The target is a phosphohydrolase from Pseudomonadota.

Target sequence: MPDIEETKEWVGLLHAGQVDKTGAPYITHVMGVYERLCRLFPEAGIDVRLAALLHDTVEDCDISPDDLRARGYSENTIAIVEAVTIDPSDGFTYQQRMENLAATGPLAAVQVKVCDLMDNSDPVRLAKLPPERAQSLAKRYQRALEVMRKRLSRG

Starting binder sequence: MSFEKFSPEAQARLKELMEKLPPGGFEGVDFSEYSQEELEALVAALKLIVIRLEIWDLYMERYKVEPPEGFKELLQAYRDSLERAEKELERRKQ

This is the structural model for those sequences.
Amino acid sequence: MPDIEETKEWVGLLHAGQVDKTGAPYITHVMGVYERLCRLFPEAGIDVRLAALLHDTVEDCDISPDDLRARGYSENTIAIVEAVTIDPSDGFTYQQRMENLAATGPLAAVQVKVCDLMDNSDPVRLAKLPPERAQSLAKRYQRALEVMRKRLSRG
Amino acid sequence: MSFEKFSPEAQARLKELMEKLPPGGFEGVDFSEYSQEELEALVAALKLIVIRLEIWDLYMERYKVEPPEGFKELLQAYRDSLERAEKELERRKQ
Repeated sequence: MPDIEETKEWVGLLHAGQVDKTGAPYITHVMGVYERLCRLFPEAGIDVRLAALLHDTVEDCDISPDDLRARGYSENTIAIVEAVTIDPSDGFTYQQRMENLAATGPLAAVQVKVCDLMDNSDPVRLAKLPPERAQSLAKRYQRALEVMRKRLSRG
Repeated sequence: MSFEKFSPEAQARLKELMEKLPPGGFEGVDFSEYSQEELEALVAALKLIVIRLEIWDLYMERYKVEPPEGFKELLQAYRDSLERAEKELERRKQ
């Protein structure tokens, strides 16, 4: 099974050249999600920490769950990544996807998604966008964070 | 140790965030003077600030970590400012 440092190196290669909405290297977001998971959920085990690093690989990098399996990641890690992966063909709105994850997803997937949302909603990052776009994203992320917080309160 | 508690580094990052937010939130600001667009933008920003602080609060309580001095007061100040801003939006609809 790949360890944290091997996984950091690999996701750095997979996301090479990818940029976020502000033009910053996408690996910065990936590392931010991982770092937030470690700080906000210190009890999170290795599988959850690995999933935080891997959380956008299936969605963004032409990586399949079978590719993760072949590289040696556990079924638990793969399940968490799958739970946070958006399927654009599912017909749901963004908010419906967040509500579905909060309602029925594994706790570990909710923890990874909260960290994803906290990084995406960083006021410094949003301040780099045109004001109307920043306001729209702030509303989106606030609504998503609220349903995740409610799920985290239940356990 | 197989289980990490809420770390001193995480606490330091929260303190840095708190120092960047105006103390008292928007206490004393007259929201009736804001344009509709300014007020809507402010409400969206306040909601985001509040939920982010509430997530920190949730995890400090769960791990029985004492919040940094002034944290509870800061969270309450932003909740109060959000409530006042939302009341002004509701007043404008009447």

Every structure and outcome here is a computed prediction, and none has been tested by experiment.

What happens when the binder's Arg52 becomes Tyr? The arginine, in the second helix, lies near the target's like-charged Arg36, rests against Met118, and hydrogen-bonds to the Met118 backbone and Ser121.

Result: Predicted affinity is lower, and the binder has no reliable placement. A rigid ring probably cannot reproduce arginine's hydrogen bonds, so the starting design remains the reference, the best so far.

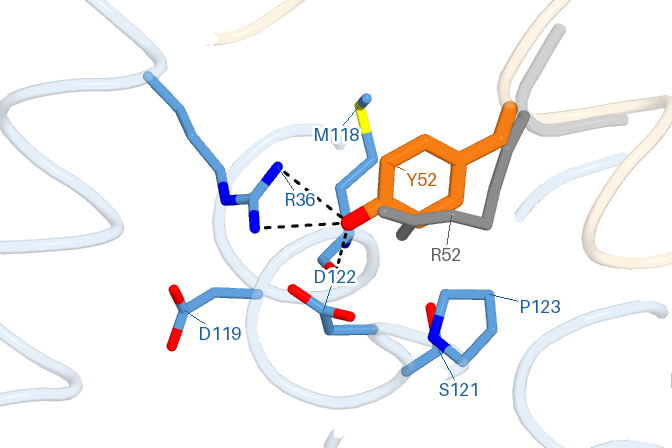
Arg52 to Tyr near the target's Arg36, Met118 and Ser121, with the old side chain gray, the new one orange and target residues blue. Here and below, any dashes link polar atoms that lie close in one sampled model; the text goes by what most predictions agree on, which may be fewer bonds.

How does Leu58 to Trp fare? Farther along the same binder helix, this leucine contacts the target's Leu152.

Result: The substitution is strongly disfavored by the calculation. No dependable complex emerges, perhaps because the indole is too bulky for this spot.

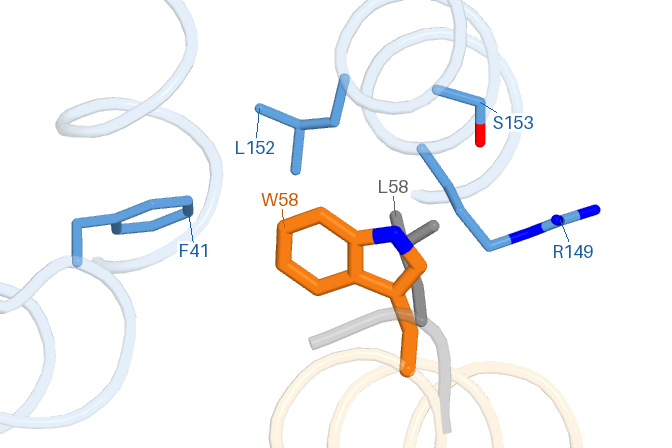
Leu58 to Trp, with the target's Phe41, Leu152 and Ser153.

What about Lys47 to Pro? This lysine, also in the binder's second helix, lies against the target's Gln142.

Result: Predicted affinity falls sharply, and the binding position becomes uncertain. Proline lacks a backbone amide hydrogen and likely distorts the helix that presents most of the interface.

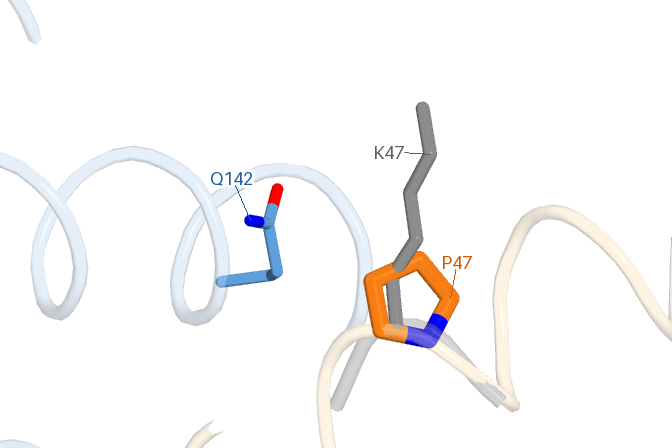
Lys47 to Pro, laid onto the earlier design's pose beside the target's Gln142.

What does Glu40 to Asn do? The binder's glutamate, early in that helix, only grazes the target's Gln135.

Result: Predicted binding is essentially unchanged, and the reference stays. Asparagine is just as peripheral, which may explain the indifference, although the binder's Lys5 now meets the target's Pro42.

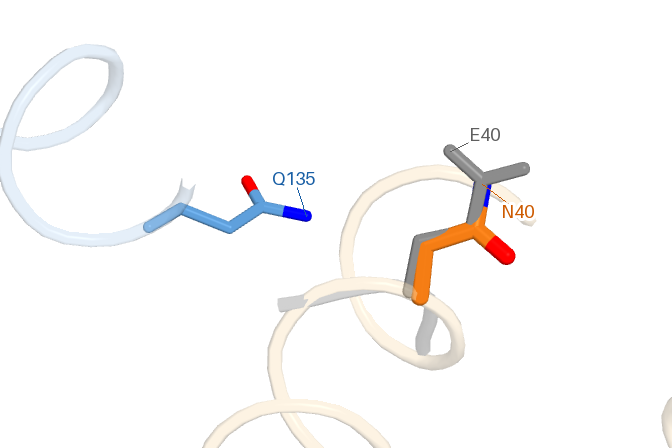
Glu40 to Asn beside the target's Gln135.

What if Ile51 to Leu and Arg52 to Leu come together? The binder's Ile51 sits against the target's Gln142, Leu145, Glu146 and Arg149, while Arg52 hydrogen-bonds to Ser121 and the Met118 backbone.

Result: The pair is predicted to impair binding severely, leaving no trustworthy arrangement. Altered shape at 51 and lost hydrogen bonding at 52 could both contribute; this design cannot separate them.

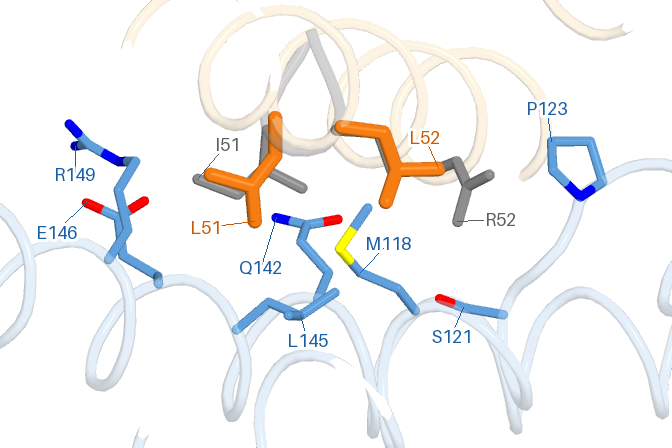
Ile51 to Leu and Arg52 to Leu, with the target's Met118, Ser121, Gln142 and Leu145.

How does Ile51 to Val compare? It removes a methyl group from the binder side chain facing the target's Gln142, Leu145, Glu146 and Arg149.

Result: The calculation favors this design, which becomes the reference. Valine keeps those contacts except Arg149, and the binder's Glu9 now reaches the target's Arg39. A smaller side chain with the same branching may let the helix settle more comfortably.

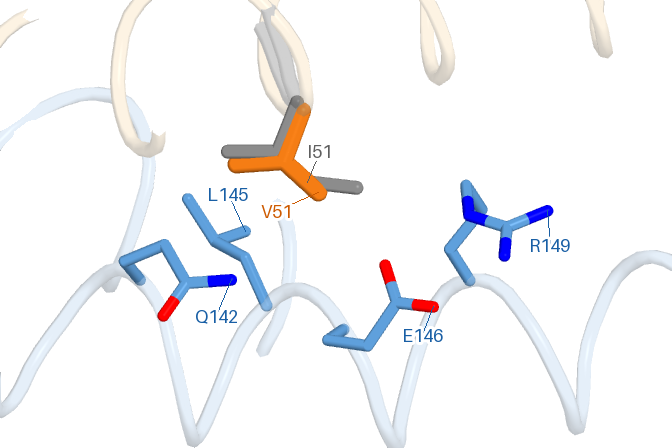
Ile51 to Val, facing the target's Gln142, Leu145, Glu146 and Arg149.

And Val51 to Leu? The binder's valine nestles against the target's Gln142, Leu145 and Glu146.

Result: Predicted affinity is much lower, with no convincing docked structure. Since isoleucine is the same size and was accommodated, shape is the likely problem: leucine branches one carbon farther from the backbone.

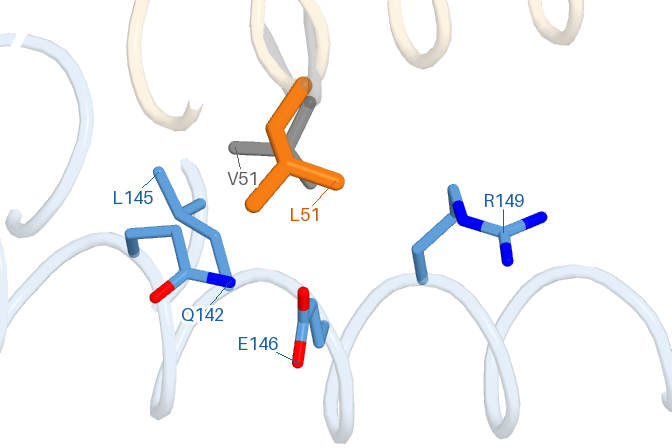
Val51 to Leu, facing the target's Gln142, Leu145 and Glu146.

What comes of Arg62 to Lys? Late in the binder's second helix, this arginine hydrogen-bonds to the backbone of the target's Leu152.

Result: The calculation sees little difference, so Arg62 stays. Lysine makes no lasting contact with the target, suggesting that the hydrogen bond contributes little.

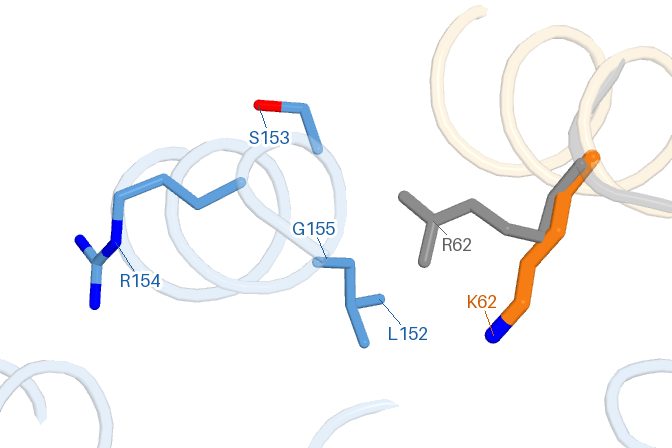
Arg62 to Lys near the target's Leu152 and Ser153.

How does the interface respond to Leu48 to Ile? In the reference, this binder leucine touches the target's Ser121, Ala138, Tyr141 and Gln142.

Result: The design is heavily disfavored by the calculation, and its placement is unresolved. Branching next to the backbone, apparently welcome at 51, seems to fit poorly here.

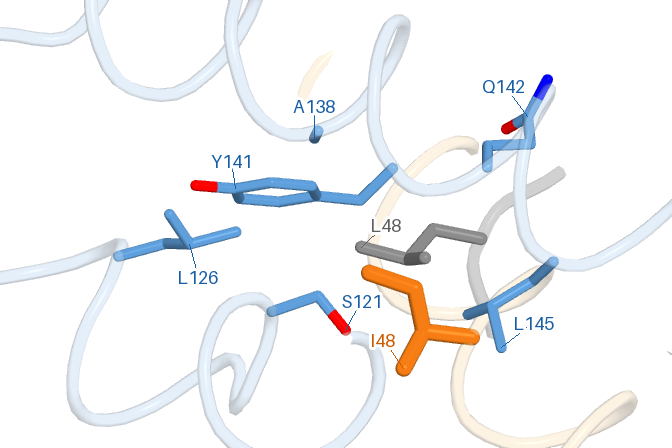
Leu48 to Ile among the target's Ser121, Ala138, Tyr141 and Gln142.

What follows from Lys5 to Glu together with Arg13 to Glu? The binder's Lys5, in a loop, has no persistent target contact. Its Arg13, in the first helix, forms a salt bridge with the target's Asp122 but lies near Arg36 and against Arg39.

Result: Predicted affinity is higher, and both substitutions enter the reference. Glu13 forms salt bridges with Arg36 and Arg39, while Glu5 stays clear of the target. Turning repulsion into attraction is a plausible explanation, though neither substitution is tested alone.

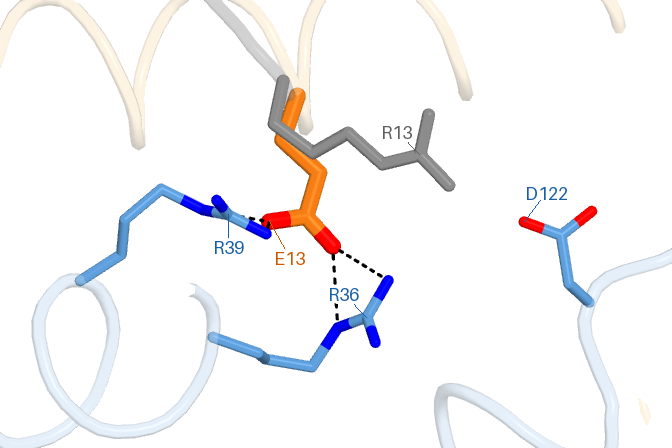
Arg13 to Glu, with the target's Arg36, Arg39 and Asp122.

What about Glu13 to Lys combined with Ile55 to Phe? The binder's Glu13 pairs with the target's Arg36 and Arg39, and its Ile55, in the second helix, contacts Val114, Leu145 and Arg149.

Result: Binding is predicted to be far weaker. Lys13 loses the salt bridges and puts positive charge near Arg39. Phe55 adds contact with the target's Met148, while the binder's Val51 loses Glu146. Repulsion, crowding or both may be responsible.

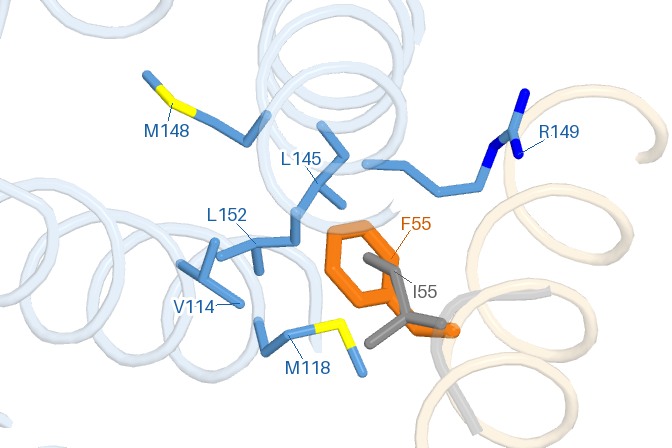
Ile55 to Phe, with the target's Val114, Leu145, Met148 and Arg149.

What does Ala44 to Val bring? This alanine in the binder's second helix touches the target's Lys139.

Result: Predicted affinity holds about level, and the reference is kept. Valine also reaches the target's Ala138, and the binder's Ile55 gains Met118, but Val51 loses Gln142. These shifts may offset one another.

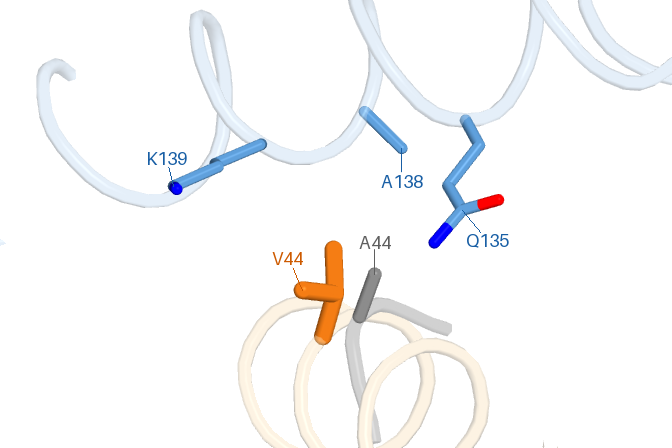
Ala44 to Val beside the target's Ala138 and Lys139.

Where does Leu58 to Ala lead? The binder's leucine now rests on the target's Leu152 and Ser153.

Result: The substitution is predicted to impair binding. Alanine is too short to maintain either contact. Taken with the tryptophan design, this suggests that the site prefers a medium-sized nonpolar side chain.

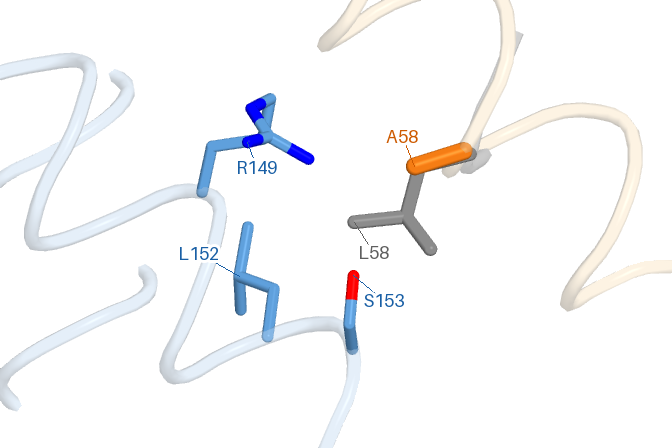
Leu58 to Ala near the target's Leu152 and Ser153.

How does Leu48 to Met fare? In the current reference, the binder's Leu48 fits against the target's Ser121, Ala138 and Gln142.

Result: The calculation disfavors it. Methionine keeps these neighbors and adds Tyr141; elsewhere, the binder's Ile55 gains the target's Met118 and Val51 loses Gln142. The contacts do not clearly explain the decline, but leucine's shape seems to suit this site better than either alternative.

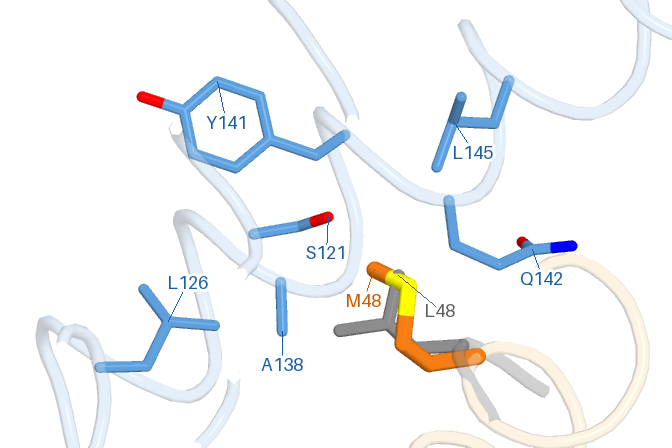
Leu48 to Met among the target's Ser121, Ala138, Tyr141 and Gln142.

What happens with Glu40 to Gln? This removes the charge from a binder residue that just brushes the target's Gln135.

Result: Predicted binding hardly moves, and Glu40 is retained. Glutamine makes the same glancing contact. As with asparagine, the charge here appears unimportant.

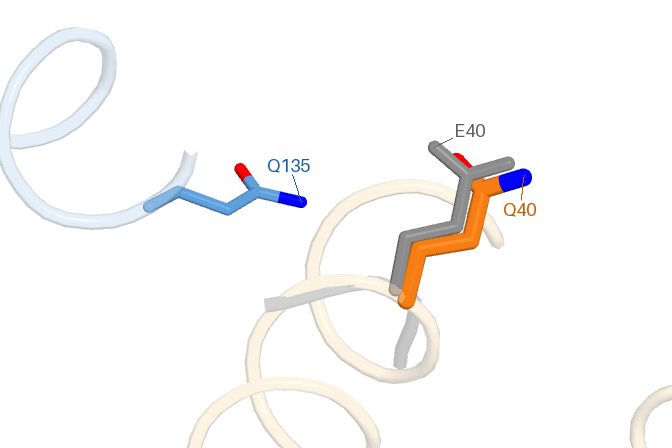
Glu40 to Gln beside the target's Gln135.

What is the effect of Tyr59 to Leu? This tyrosine in the binder's second helix hydrogen-bonds to the backbone of the target's Arg39 and leans on Leu40.

Result: The substitution is predicted to improve binding greatly, giving a new reference. Leucine contacts the target's Leu40 and Phe41, and the binder's Tyr63 gains a hydrogen bond to the Leu40 backbone, though Arg52 no longer rests against Met118. A compact nonpolar side chain probably fits this hydrophobic patch well enough to outweigh the lost hydrogen bond.

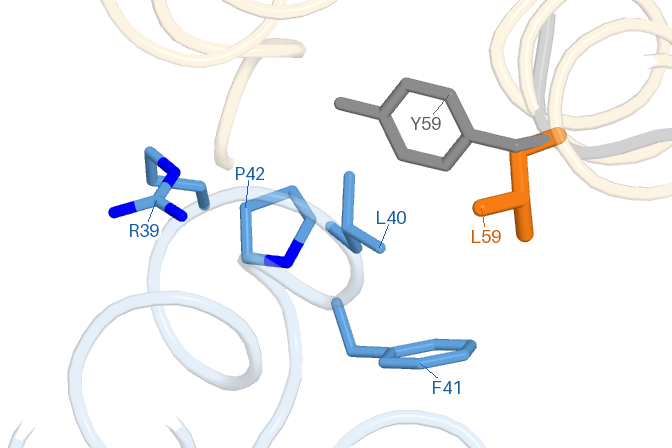
Tyr59 to Leu, with the target's Arg39, Leu40 and Phe41.

What do Glu9 to Val and Ile55 to Tyr do together? The binder's Glu9, in the first helix, lies against the target's Arg39, while Ile55 contacts Val114, Leu145 and Arg149.

Result: Predicted affinity drops steeply. Both new residues keep those contacts, Tyr55 adds hydrogen bonds to the Leu145 and Arg149 backbones, and the binder's Arg52 regains contact with Met118. However, the binder's Ala10 loses Arg39, and Tyr63 loses its bond to Leu40. The ring may shift the binder, or losing negative charge near Arg39 may hurt; the two cannot be distinguished.

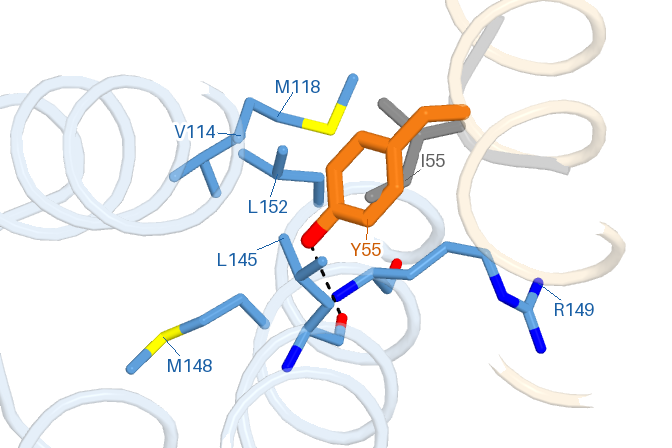
Ile55 to Tyr, with the target's Val114, Leu145 and Arg149.

The best design overall carries Lys5 to Glu, Arg13 to Glu, Ile51 to Val and Tyr59 to Leu. Its predicted affinity is far higher than the starting design's, and its interface is modelled with confidence.

Final binder sequence: MSFEEFSPEAQAELKELMEKLPPGGFEGVDFSEYSQEELEALVAALKLIVVRLEIWDLLMERYKVEPPEGFKELLQAYRDSLERAEKELERRKQ

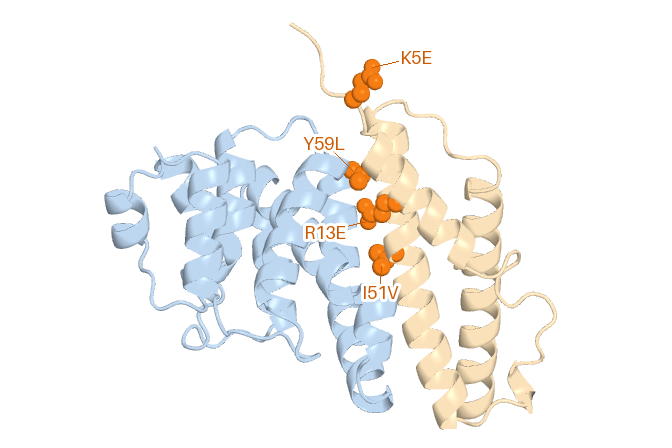
The whole final complex, with the target pale blue, the binder pale orange and the side chains that differ from the start as orange spheres.

The predictions favor an unbroken binder helix with closely fitted nonpolar side chains: leucine at 48 against the target's Ser121, Ala138 and Gln142, valine at 51 against Leu145, leucine at 58 against Leu152, and leucine at 59 against Leu40 and Phe41. Isoleucine at 55 appears in every favored design. Around these, they favor keeping Arg52 for its hydrogen bonds and, judging from paired substitutions, an acid at 13 facing the target's Arg36 and Arg39. The binder's Glu54 and Tyr63 also make polar contacts, with the target's Arg149 and Glu43 respectively, but are never varied. Binder positions 40, 44 and 62 tolerate the modest changes tried.

The predictions argue against proline at 47, isoleucine or methionine at 48, leucine at 51, tyrosine at 52, and tryptophan or alanine at 58. Less certainly, they discourage positive charge at 13 and aromatic rings at 55. Overall, they favor matching shape and charge over simply adding contacts.